The target was the probable endolytic peptidoglycan transglycosylase RlpA from Sphingobacteriaceae. Its site was built largely from loops, with aromatic side chains set among lysines and arginines.

Target sequence: MKYFLLLSFCLVFTQVKAQRSGPSNDPDNIEKTVLATYYHRKFEGRRTSSGVKYRAKQLTAAHRTLPMGTLITVTNPDNGKSVIVKVNDRGPFSKKLAIDLSESAAKQIGIYHKGIASVNLNYTLE

Starting minibinder, 85 residues: EFEFKEIELEYKDISSDDPKKAEKVKKVLKSFVEKFEEKLKNSIVSLRIFGDDYFPLQFLIDKKEKKLKDKFIKELYKELKKILE

Structure prediction before any mutation:
């Protein structure tokens, strides 16, 4: 629990004593704002593209292109709540939606019952 | 920030029990999604693919576009009927 040092770096107007690049940015780190929806509960037990079954209680997501197993931090900007989901499915097949969240993930960040919400995604490309 | 005022949520469950028909159905559904999103500027359709037998569509429909949506869904069902019969 003491490994949040990358999040604690605040650049102040005084001299930063660390290297001039500041906290090391991972050049493969991606942050973007997208539209999200979530799985309908009737999809429980349906086989995903990764071969595992969808479980509403698991913290998972569908994404069209990210590798299976990718971890995405999903943040609701309206309330600041975040959840980490694992990509285990393809889709949503829509130009306007970028990610489908499991029901439990949508509940944890407070977008359950909205149908659709704008969220921030943060993940690392391999 | 995306907000959809007066949005109607609708689901259409599309299934196939024949792998040969499933590929034709998927092709029709993918084409439908593209056409729908070109014509309905404030509405969203999302296709999900669960194996070869279940292809649900989720619609998030702006009420102002409901009449055009109904026309597109009628056309989709006509095409699907030709494949699934």

All structures and binding effects here were computed, not measured.

Initially, the binder's second strand made backbone hydrogen bonds to target F93 and S94, with L47 and I49 resting on that phenylalanine. Binder R48 formed a salt bridge with target D100, while F50 and Y54 covered target F43 and R46. Each mutant was made from, and compared with, the best design so far, called the template. Substitutions carried forward only when a mutant replaced it.

The D13N, V33A and Y54W mutant was predicted to bind far worse. Neutral N13 lost the salt bridge to target K42, while W54 kept target F43 and R46 and also reached K42. Position 33 remained peripheral. The lost charge or the bulkier ring could have been responsible.

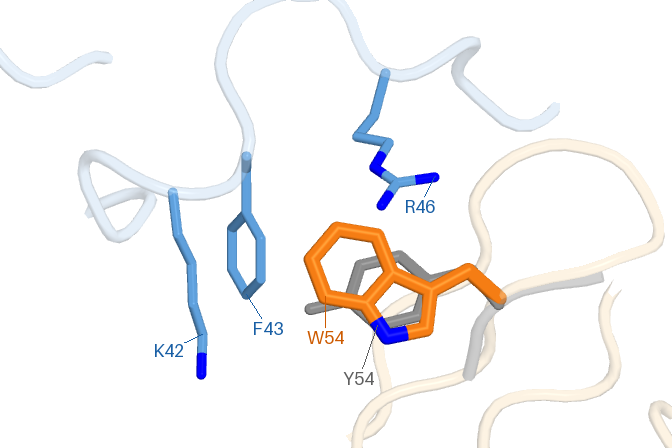
Y54W beside target K42, F43 and R46, with the old side chain gray, the new orange and target residues blue. Only one of the repeated predictions is pictured each time, with dashes for its possible hydrogen bonds; the text counts only contacts that most of the models share.

With E8D and K41P, predicted affinity increased, making this the template. The shorter D8 formed a salt bridge with target K42 that E8 had lacked, a plausible source of the gain. P41 preserved its backbone hydrogen bond to target K96, although binder E37 and L40 lost theirs to that residue.

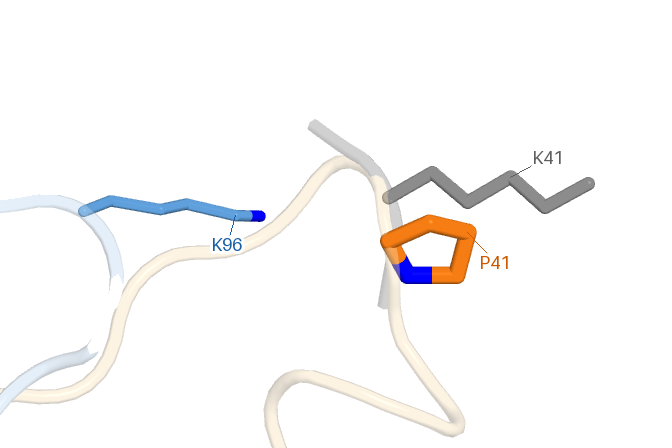
K41P beside target K96.

F50Y with Y54P was expected to hurt greatly. Both original rings had lain against target F43 and R46, and the mutant could not be placed reliably. Proline removes a ring and a backbone hydrogen bond donor, so it may have disrupted the third strand.

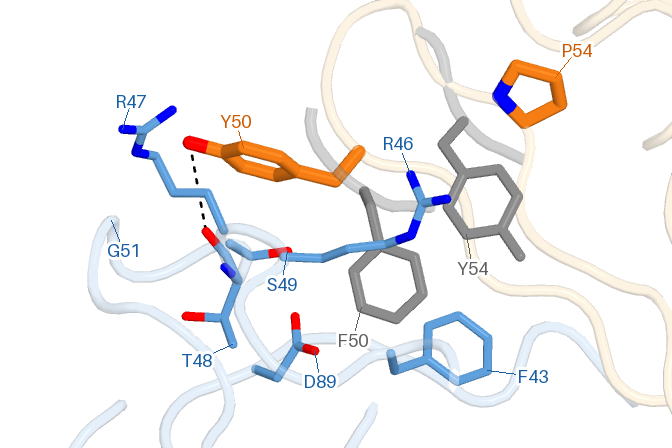
F50Y and Y54P with target F43, R46, R47 and neighbors.

Combining E6Q and R48F was predicted to diminish binding. Q6 lay against target H40 and F43, and F48 against Y39, F43 and D100, but their respective salt bridges to K42 and D100 vanished. Extra packing apparently did not replace charge pairing.

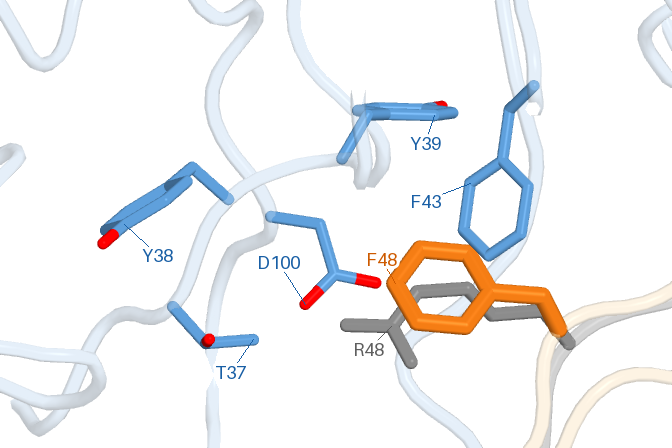
R48F among target Y39, F43 and D100.

For I49A with Y54E, predicted affinity decreased sharply. A49 scarcely reached target F93, and binder V45 lost its backbone hydrogen bond to target S94. E54 gained a salt bridge to target R46 but gave up the ring's packing, suggesting that charge could not make up for lost hydrophobic coverage.

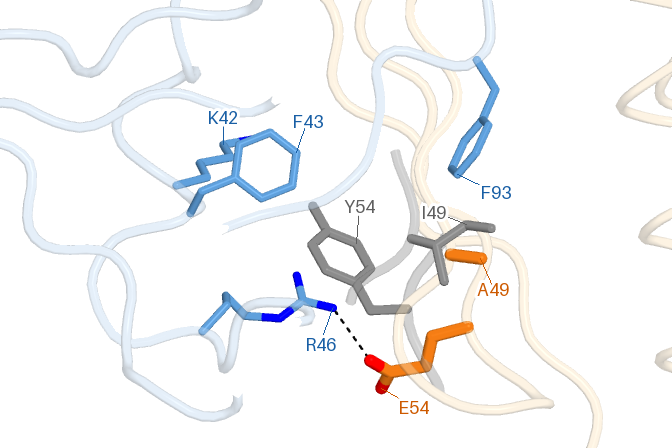
Y54E and I49A with target K42, F43, R46 and F93.

The I49P and D52E mutant was predicted to bind worse. P49 still met target F93, and E52 only grazed target R47. The contacts did not explain the decline, though proline may have strained the second strand.

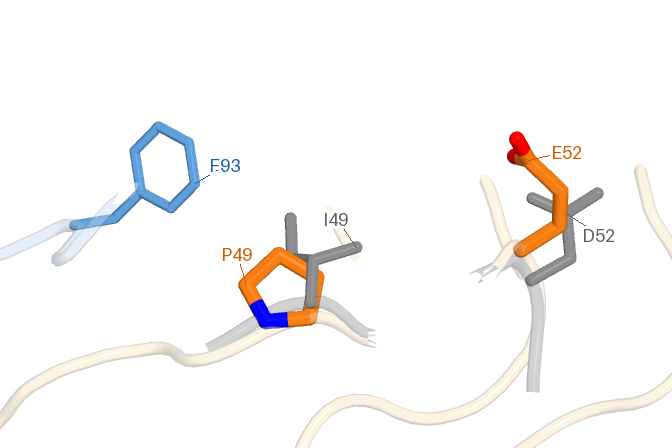
I49P and D52E, shown with target F93.

Together, E37S, D52G and P56N were predicted to boost binding, and all entered the template. S37 stayed against target K95 but lost the glutamate's hydrogen bonds to S94 and K95, while binder E34 gained a salt bridge to that lysine. N56 retained contact with target F43, and position 52 still had no stable partner. The new charge pair, or removing proline from a strand, might have helped.

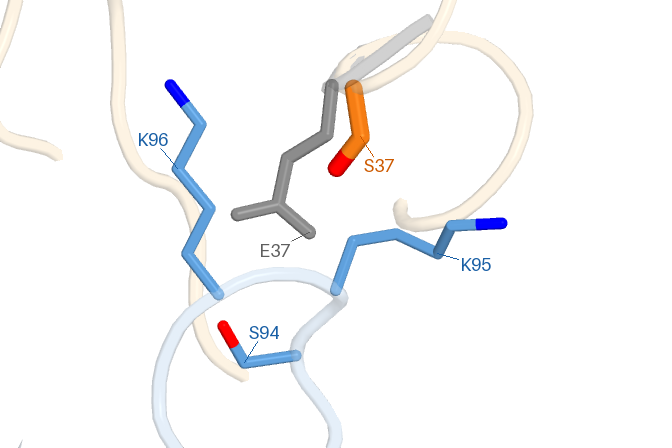
E37S near target S94, K95 and K96.

E10W, E34H and S43P were expected to hurt substantially. The salt bridges from positions 10 and 34 to target R46 and K95 disappeared, as did backbone hydrogen bonds from binder positions 41 and 43 to target K96. A new bond from binder N42 to K96 seemed insufficient compensation.

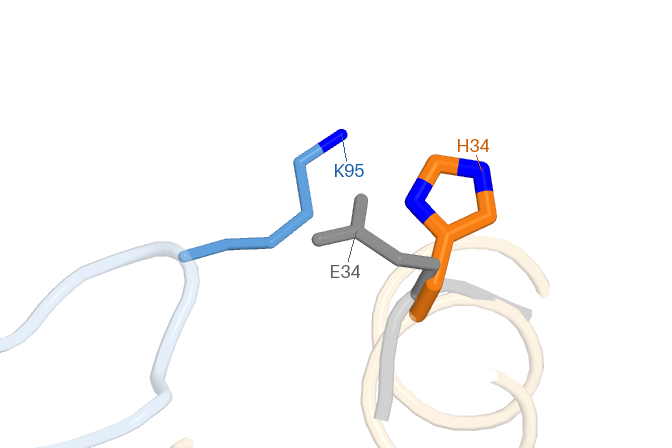
E34H beside target K95.

With K30Q, V33W and I44H, predicted affinity decreased steeply. The binder shifted, with W33 against target F13, S94 and K95, and H44 exchanging target L97 for I116. Binder positions 30, 47 and 49 all lost their packing with target F93, perhaps because the bulky tryptophan displaced them.

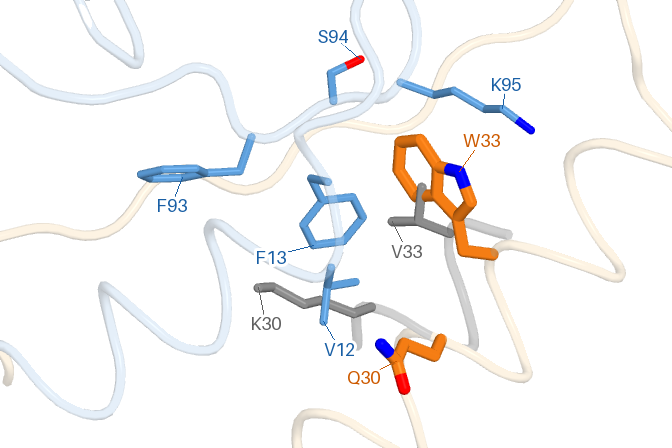
V33W and K30Q with target V12, F13, F93, S94 and K95, the old binder overlaid on the new pose.

The F4Y and S46A mutant was predicted to bind better and became the template. Position 4 made no lasting target contact, and A46, like serine, only skimmed the target loop around F93. Binder R48 gained packing against target D100, but the contacts offered no clear explanation.

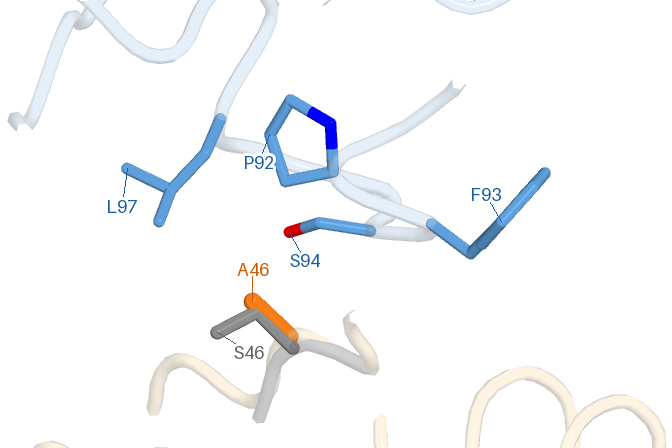
S46A near target P92, F93, S94 and L97.

D8Q with L60V was predicted to diminish binding. Q8 lost the salt bridge to target K42, and binder R48 came away from target F43. Position 60 only brushed target I116 either way, making the missing charge the likelier cause.

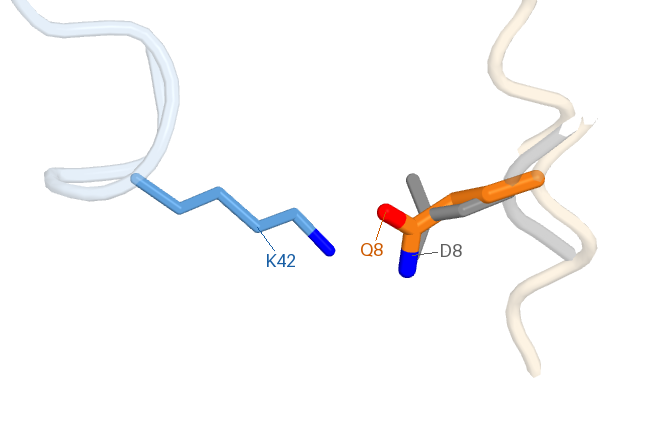
D8Q beside target K42.

K30L and L47W were expected to hurt. W47 kept both the backbone hydrogen bond and packing with target F93, but binder positions 30 and 49 lost their hold on that ring. Tryptophan may have crowded its neighbors out.

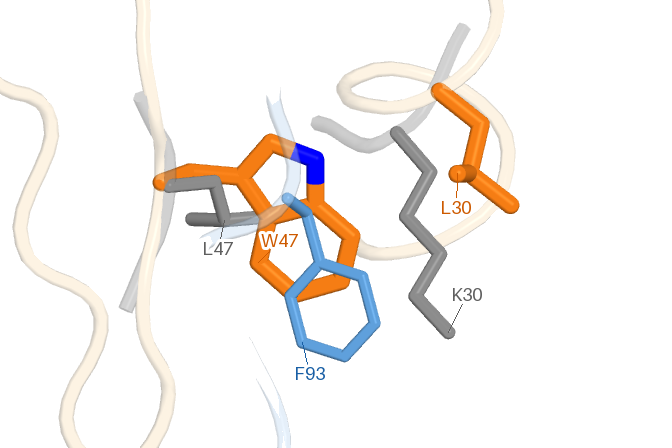
L47W and K30L with target F93.

The N42E, L47D and R48W mutant was predicted to bind much worse, and no dependable bound arrangement emerged. N42 had been marginal to the interface. More likely problems were putting a charge where leucine had covered target F93 and removing the arginine paired with target D100.

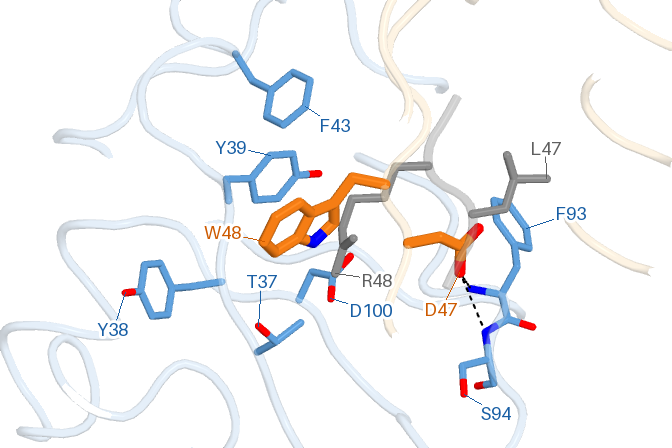
R48W and L47D with target Y39, F43, F93 and D100.

For S37T, N42H and G51F, predicted affinity decreased. T37 and H42 behaved much like their predecessors, while F51 kept the backbone hydrogen bond to target R47 and added packing there. Binder R48 lost packing against target D100. The cause was unclear, though the loop may have needed glycine's flexibility.

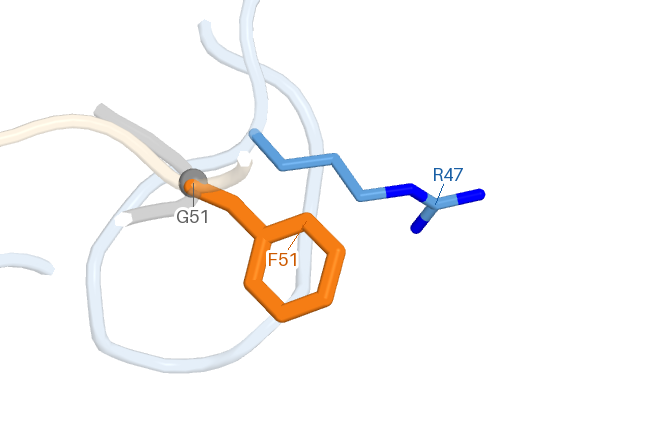
G51F beside target R47.

K30R with L47I was predicted to diminish binding greatly. I47 maintained the backbone hydrogen bond to target F93, but neither new side chain rested on its ring. Isoleucine branches closer to the backbone than leucine, so even this conservative exchange may have spoiled the fit.

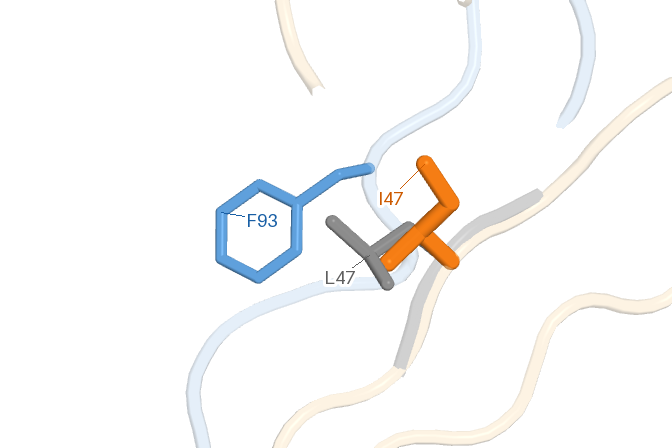
L47I beside target F93.

E6A, L47I and N56G were expected to hurt severely. A6 traded its salt bridge to target K42 for a backbone hydrogen bond and local packing, while G56 lost target F43. Binder positions 47 and 30 again stopped covering target F93, this time with K30 unchanged, casting further suspicion on isoleucine without isolating it.

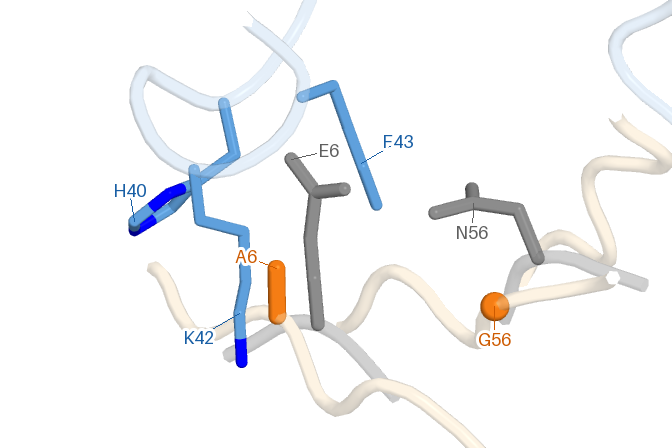
E6A and N56G with target H40, K42 and F43, the old binder overlaid on the new pose.

The E34D and S37F mutant was predicted to bind worse. D34 retained the salt bridge to target K95, and F37 touched K96 as well as K95. With nothing visibly lost, the contacts left this result unexplained.

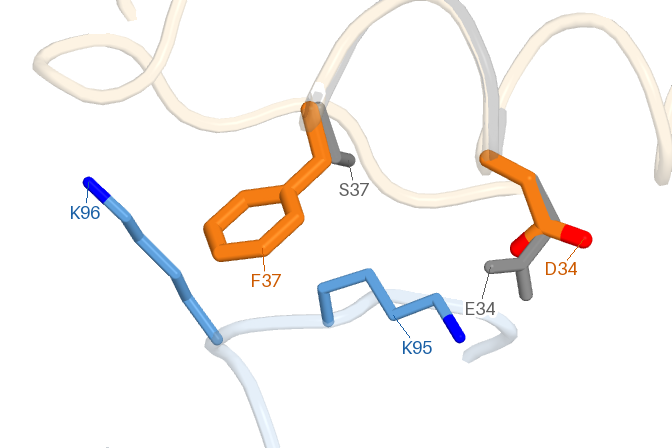
S37F and E34D with target K95 and K96.

With L47Y and F50E, predicted affinity decreased markedly. Y47 still engaged target F93, but binder K30 no longer did, and E50 lost target Y39. Binder E10 and E34 also lost their salt bridges to target R46 and K95. Disturbing both aromatic patches probably contributed.

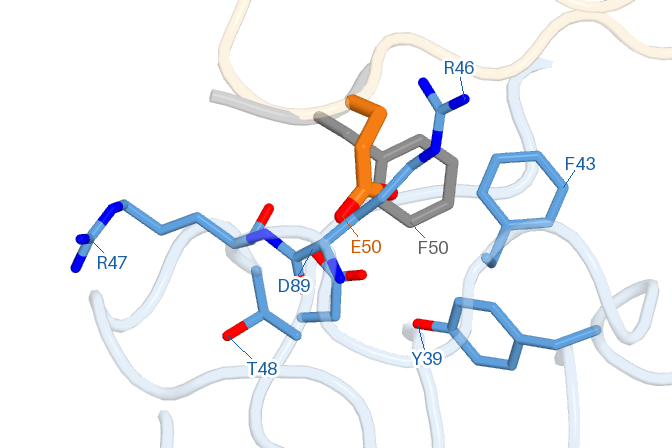
F50E among target Y39, F43, R46 and neighbors.

K30F with I44L left predicted affinity about unchanged, so the template stayed. F30 lay against target F93 as lysine had, suggesting that either a ring or lysine's hydrocarbon stem could serve there. L44 kept target K96 and L97 but lost I116.

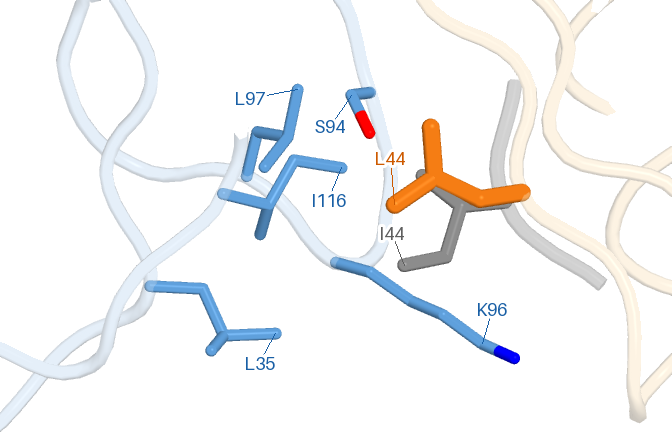
I44L near target K96, L97 and I116.

The best design overall carried F4Y, E8D, E37S, K41P, S46A, D52G and P56N. It was predicted to bind far better than the starting binder, with a confidently modelled interface.

Final sequence: EFEYKEIDLEYKDISSDDPKKAEKVKKVLKSFVEKFSEKLPNSIVALRIFGGDYFNLQFLIDKKEKKLKDKFIKELYKELKKILE

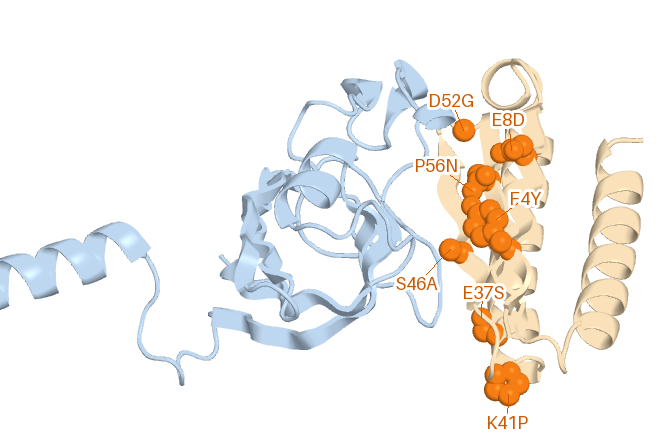
The final complex, with the target pale blue, the binder pale orange and side chains differing from the start as orange spheres.

For this target, the predictions favored a binder strand held to target S94 and F93 through the backbones of V45 and L47, with loop backbone bonds to target K96 and R47. Around target F93, they preferred leucine at binder position 47, isoleucine at 49, and lysine or phenylalanine at 30. Binder F50 and Y54 suited the patch around target F43 and R46, and an aliphatic residue at 44 suited target K96 and L97.

They also favored complementary charges: binder E6 and D8 for target K42, E10 for R46, E34 for K95, and R48 for D100. Since substitutions always came in groups, these individual preferences remained inferences. On that basis, the changes to avoid were removing those charges, reshaping L47, replacing the rings at 50 and 54, putting proline into the interface strands, and adding bulk at 33, 37 or 51.